Mutating a minibinder against an HpcH/HpaI aldolase/citrate lyase domain-containing protein

The target was an HpcH/HpaI aldolase/citrate lyase domain-containing protein from Gnathostomata.

Target sequence: MRLQQLWSRLRCVVLGMVHLRPLPGAPLHGLSVSQISKKACEEADVYINAGVDGLIVENMHDIPYSMTVGPEVTATMATICATVRHSYPNIPLGVQILSAANKQALAVALAADADFIRVEGFVFSQISDEGFLDSCASGLLRYRKQIGAEHIQIFTDIKKKHRYC

Starting binder: EEPRSFAFVADEPEARLLERALRREFPRLRGFRRFFRVQPVAFAPDDDDGDGVLPVRVITFTHGDPRRIMRIVRRVIREFDDDDD

The predicted pose of the binder on its target:
Amino acid sequence: MRLQQLWSRLRCVVLGMVHLRPLPGAPLHGLSVSQISKKACEEADVYINAGVDGLIVENMHDIPYSMTVGPEVTATMATICATVRHSYPNIPLGVQILSAANKQALAVALAADADFIRVEGFVFSQISDEGFLDSCASGLLRYRKQIGAEHIQIFTDIKKKHRYC
Amino acid sequence: EEPRSFAFVADEPEARLLERALRREFPRLRGFRRFFRVQPVAFAPDDDDGDGVLPVRVITFTHGDPRRIMRIVRRVIREFDDDDD
């Protein structure tokens, strides 16, 4: 419902995806937060010069992904996203934190004055469809309201006909 | 050399046209899929009964100037947008 309204307003929109270098806490981490931020802004600049309509910042290189994202990732991504926001104050800006760290993504987006989050899809074959999907969606929507982040839009995993409310 | 990614609304026919357009733009590339991937993001179901959700695709590329890739993407999604009204 809300995702359809947002997409229809953003028809023909193209977003650039800023893939962050490995963050503190990830096995491949090797750069300072300052260095990661500089590279993120350089990549954002490439996308802006290519004519994108918005940006998504994500921790794509934090392999292997953890289902339990710690405060160091939240704090680091908030810092980086705020730096990107400051450099591009008018561009639509989104946040994604892998794997399924959706509450953390909302917190980062709130702190960095971002506009939306992208909720990660997950492996349906390993999880009870009804139990897990209901729990994740309900908890995320309650959290968004609780922290005063209702202005932050959510692009969720695809609503299945029989499994998502 | 550094992977770049764009995310945009596109259904499966549009994604197939995009891949075709990219192949025409870079006809001398060996192993096209090593340089270009157009994939549904986790938010675009593969089932036929996607209800009320716009399909989202991500193109990931390591070849071509980002402005040139952007123009190809916009050309393809514009062709389908012309059919909406």

All structures and binding outcomes described here were computed, not measured.

1. The first step applied F43E+D49N+L54F to the starting binder, the initial template. F43 had grazed target I158, while D49 and L54 had no lasting partners. The variant ranked worse. F54 lay against target Q153 and formed backbone hydrogen bonds with target I154 and T156, but E43 and N49 engaged nothing. Placing a charge near a largely hydrophobic target strand may have outweighed the gain.

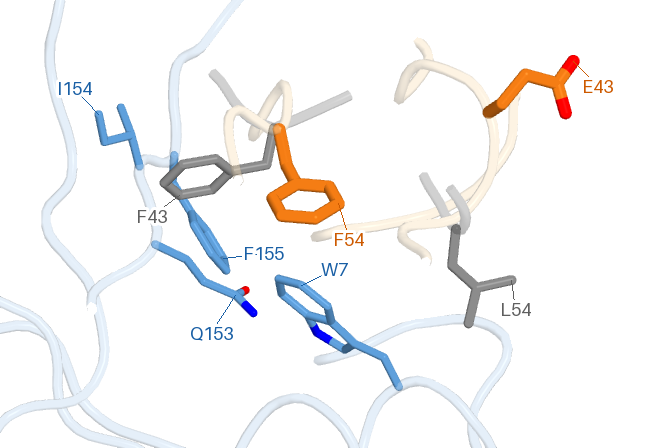
L54F and F43E near target Q153, I154 and F155, with the old binder overlaid on the new pose (old side chains gray, new ones orange, target residues blue). Here and below, any dashes link polar atoms that lie close in one sampled model; a bond that most other predictions lack is treated as absent in the text.

2. Next came S5A+F8Y+A44Y+L54D. S5 had hydrogen-bonded to target M17 and Y47, F8 had rested on target V14, and A44 had brushed target I158. This design came out far behind in the prediction. The binder shifted, gaining backbone bonds to target V13, I154, T156 and I158 but losing those to L15 and M17. Loosening the start of its first strand probably cost more than the new pairing returned.

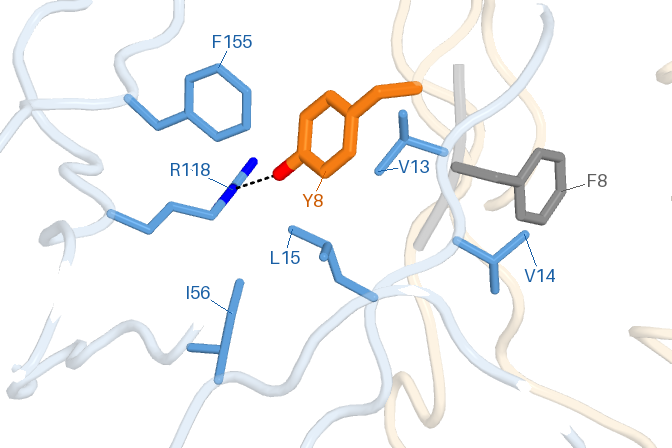
F8Y beside target V13, V14, L15 and F155.

3. S5R+A7L+P45F altered a free loop proline and the residues paired with the backbone of target M17 and L15. The ranking was essentially unchanged, and the template stayed. Both pairings survived a shift in pose, while R5 reached target H19 and M60, L7 met target R118, and F45 met target W7 and Q153. The contacts did not explain why these additions brought no benefit.

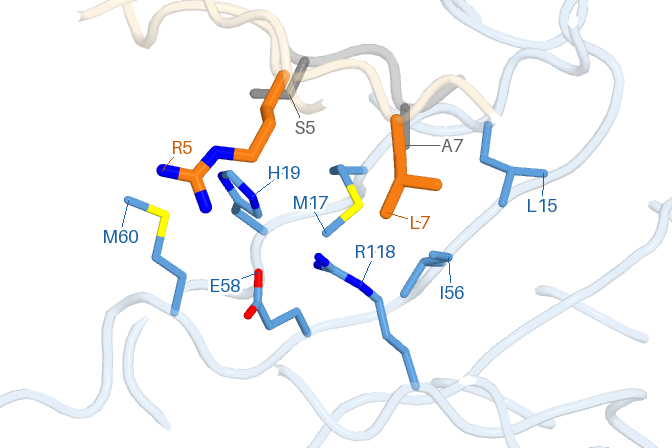
S5R and A7L among target L15, M17, H19, M60 and R118.

4. F8W+A42L+F43W enlarged F8, which sat on target V14, and two second-strand residues that skimmed target I158. The result was expected to be a weaker binder. In an altered pose, L42 met target I158 and W43 met target W7 and F155, but W8 hardly reached V14. Tryptophan may have been too bulky for that site.

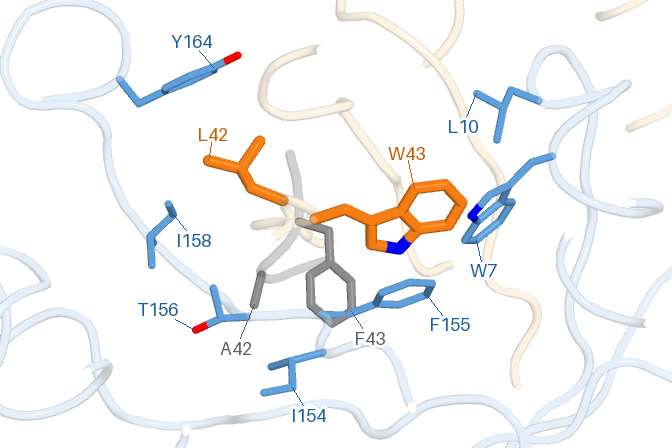
F43W and A42L near target W7, F155 and I158, with the old binder overlaid on the new pose.

5. In A7G+A42L+I77M, the original residues had touched target L15 and M17, the fringe of D157 and I158, and C12, respectively. The variant ranked far worse. The binder moved, L42 gained target F124 and T156, and M77 kept target C12. G7 retained its backbone bond but lost its packing against target M17. Glycine's flexibility may also have destabilized the strand.

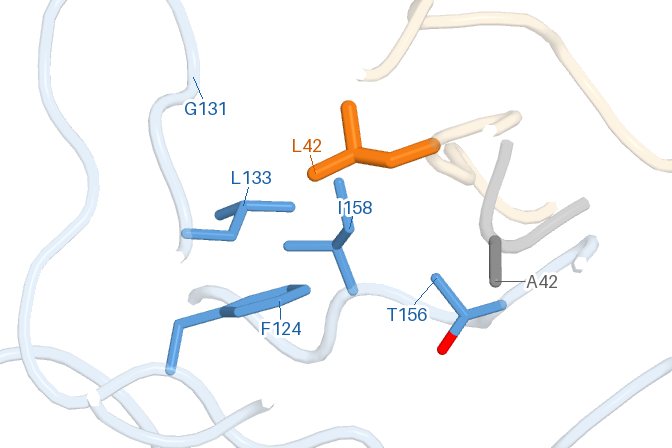
A42L near target F124, T156 and I158, with the old binder overlaid on the new pose.

6. F43Y+P45M+L54R+V56I changed residues whose only contact had been F43's light touch on target I158. It fell behind in the prediction. After a shift, Y43 and M45 paired with the backbone of target T156 and I154, and R54 and I56 reached target W7. These added contacts offered no clear reason for the decline.

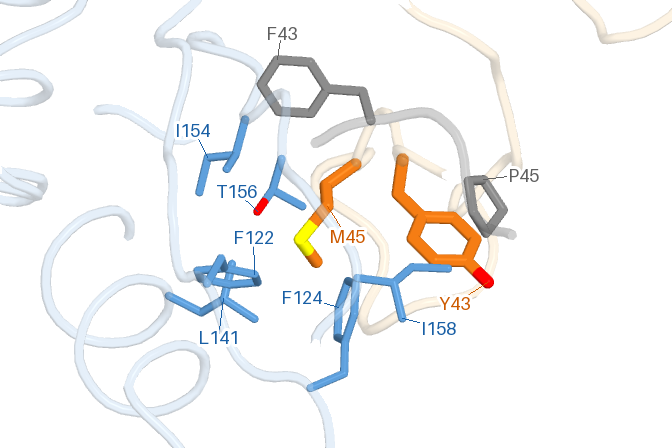
F43Y and P45M near target F124, L141, I154 and T156, with the old binder overlaid on the new pose.

7. V9A+F43P+A44T replaced V9, loosely beside target V13, and two residues at the edge of target I158. A weaker binder was predicted. The pose changed and A9 bonded to the backbone of target V13, but P43 and T44 held nothing. Proline lacks a backbone NH and may have distorted the second strand.

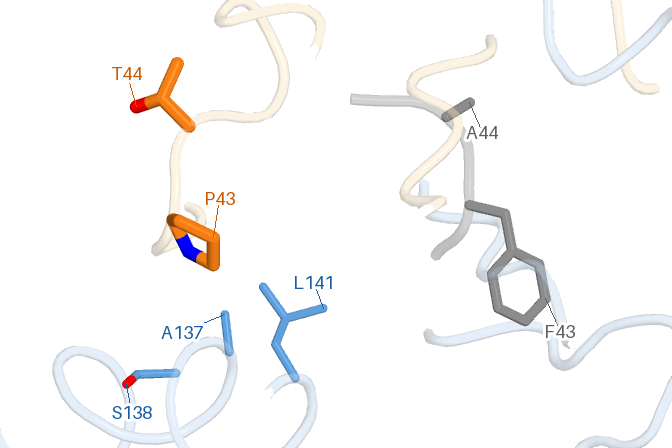
F43P and A44T with target A137, S138 and L141, the old binder overlaid on the new pose.

8. Of the residues mutated in A42K+D51H+L54I+D84N, only A42 had approached the target, at D157 and I158. The variant ranked about level with the template and was not kept. K42 met target K159 and K160, H51 met target L141 and R144, and I54 paired with target I154 and T156. As in step 1, backbone pairing through position 54 came with no net advantage.

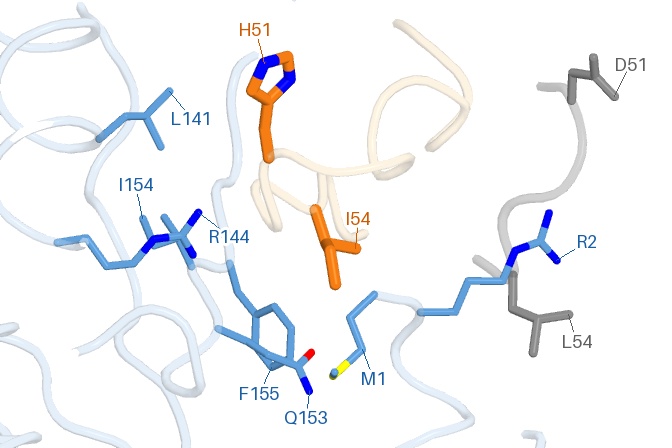
L54I and D51H near target L141, R144, I154 and F155, with the old binder overlaid on the new pose.

9. F6V+D51M+V56S+P66W involved F6 and P66, which leaned on target Y47 and V46, and two uninvolved residues. It ranked worse. W66 spread across target V46, Y47 and A50, but V6 scarcely reached Y47 and binder R67 lost A50. The new pose also brought binder R33 close to target R118, so charge repulsion may have compounded the lost packing.

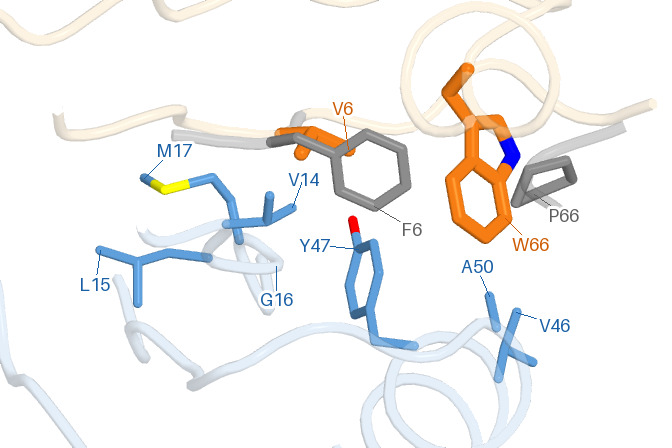
F6V and P66W beside target V14, V46, Y47 and A50.

10. F8Y+F43H+P45V+R74S changed the phenylalanine on target V14, the free P45, and F43 and R74, which had brushed target I158 and G51. The design was expected to be a much weaker binder. It could not be placed reliably on the target, so no contacts could explain the loss, although F8Y had also featured in the steep drop of step 2.

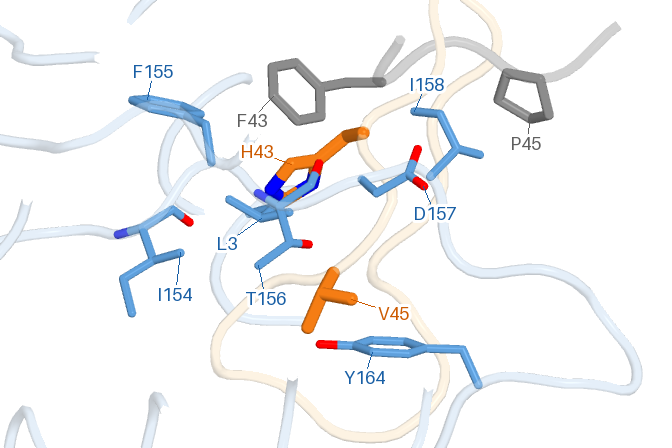
F43H and P45V near target F155, T156 and I158, with the variant overlaid on the earlier design's pose.

11. A10V+F43I+L54K+M70L followed. M70 had nestled against target V14, G51 and V52, F43 had grazed target I158, and the others had been unengaged. This variant came out ahead in the prediction and became the template. V10 met target C12, I43 met target F155, and L70 added target A50, while K54 only skimmed target Q4. The binder resettled, pairing P40 with target I158 as P66 left target V46. Valine and isoleucine favor strands and may have steadied the pairing, though no mutation was tested alone.

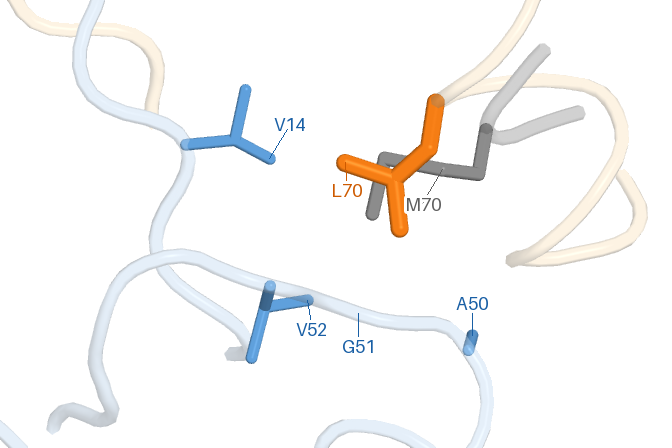
M70L among target V14, A50, G51 and V52.

12. A7R+A42N+R74A+F80T was made on the new template. There, A7 touched target L15 and M17, A42 touched target F124, T156 and I158, R74 bonded to target G51 and D53, and F80 lay on target R11. The variant ranked worse. R7 formed a salt bridge with target E58 but sat near the like charge of target R118. N42 lost F124, and A74 lost both partners. Repulsion and the missing D53 salt bridge were plausible causes.

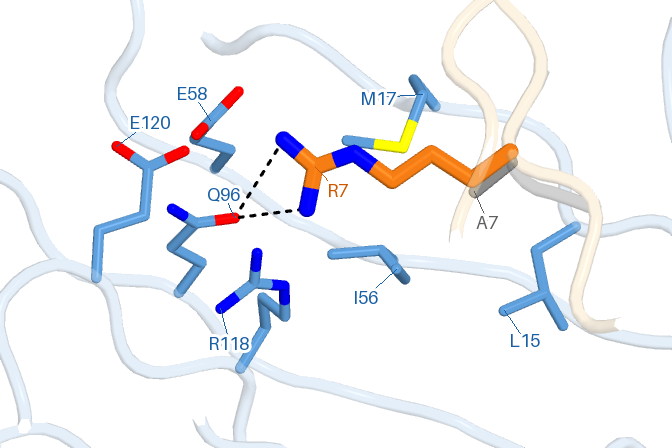
A7R among target L15, M17, E58, Q96 and R118.

13. Before F6L+A44L+P66I, F6 had covered target V14 and Y47, A44 had paired with target I154, and P66 had only edged target V46 and A50. The mutant was expected to be a stronger binder and took over as the template. L44 kept the backbone bond and added target L141 and T156, I66 settled on target Y47 and A50, and L6 retained Y47. Fuller hydrophobic packing at positions 44 and 66 probably outweighed a few lost contacts.

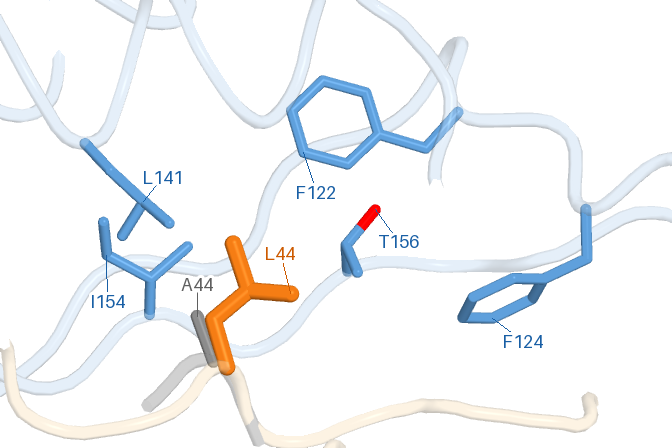
A44L beside target F124, L141, I154 and T156.

14. A7M+P40M+D47F replaced residues paired with target L15 and I158, plus an aspartate hovering near target R144 and K145. It came out behind in the prediction. Both pairings persisted and M7 reached target I56, but F47 found no partner, and binder Q39 and V41 left target D157. An exposed aromatic ring and a looser second strand may have been responsible.

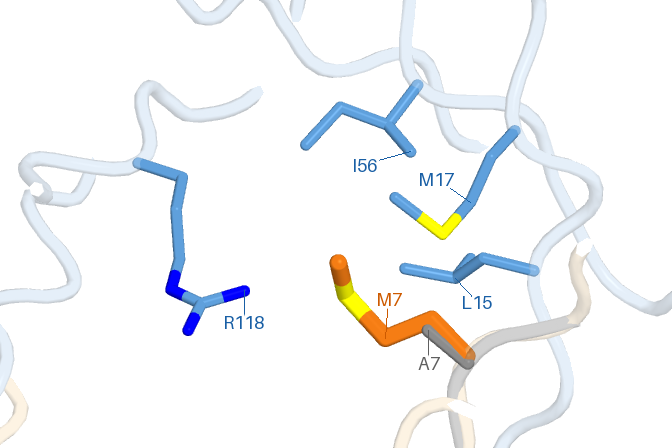
A7M among target L15, M17, I56 and R118.

15. In S5A+E14K+L70A+R74F, S5 had bonded to target M17 and Y47, and L70 had covered target V14 and A50. E14 and R74 had formed salt bridges with target R11 and D53. The variant ranked far worse. A5 kept the serine's contacts, but K14 faced R11 with a like charge, A70 hardly reached A50, and F74 traded its bridge for contact with target V14 and G51. Lost charge pairing and reduced packing likely acted together.

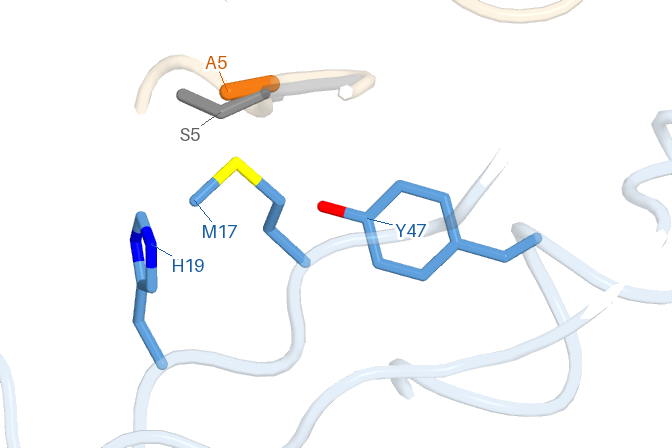
S5A beside target M17, H19 and Y47.

The best design was the template from step 13, which ranked far better than the start and carried F6L+A10V+F43I+A44L+L54K+P66I+M70L.

Final binder: EEPRSLAFVVDEPEARLLERALRREFPRLRGFRRFFRVQPVAILPDDDDGDGVKPVRVITFTHGDIRRILRIVRRVIREFDDDDD

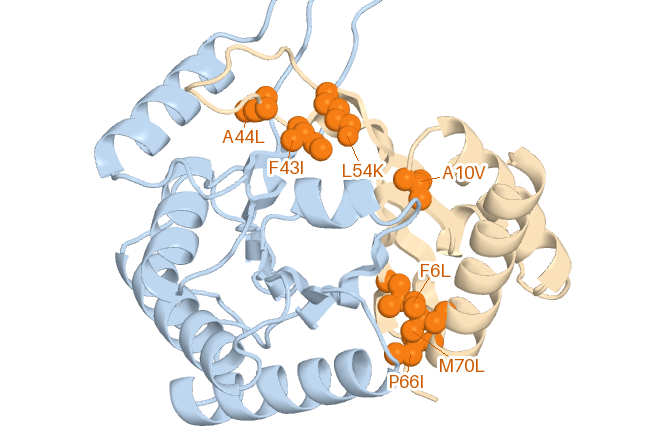
The final complex, with the target pale blue, the binder pale orange and the mutated side chains as orange spheres.

The predictions favored a binder that paired its backbone with two target segments: binder positions 5, 7 and 9 with target M17, L15 and V13, and positions 40, 42 and 44 with target I158, T156 and I154. Around that frame they favored medium-sized aliphatic side chains, with V10 on target C12, I43 on target F155, L44 on target L141, L6 and I66 on target Y47, and L70 on target V14 and A50. The best design also kept phenylalanine at 8, alanine at 7 and 42, and complementary charges: binder R4 and R74 opposite target E43 and D53, and binder E14, D81 and D84 around target R11.

Because mutations came in groups, the warnings were tentative. The predictions disfavored designs with tyrosine or tryptophan at 8, glycine, arginine or methionine at 7, and glutamate, proline or a different aromatic at 43. The same held for lysine at 14, alanine at 70 and loss of the arginine at 74. Extra contacts alone did not reliably improve predicted binding.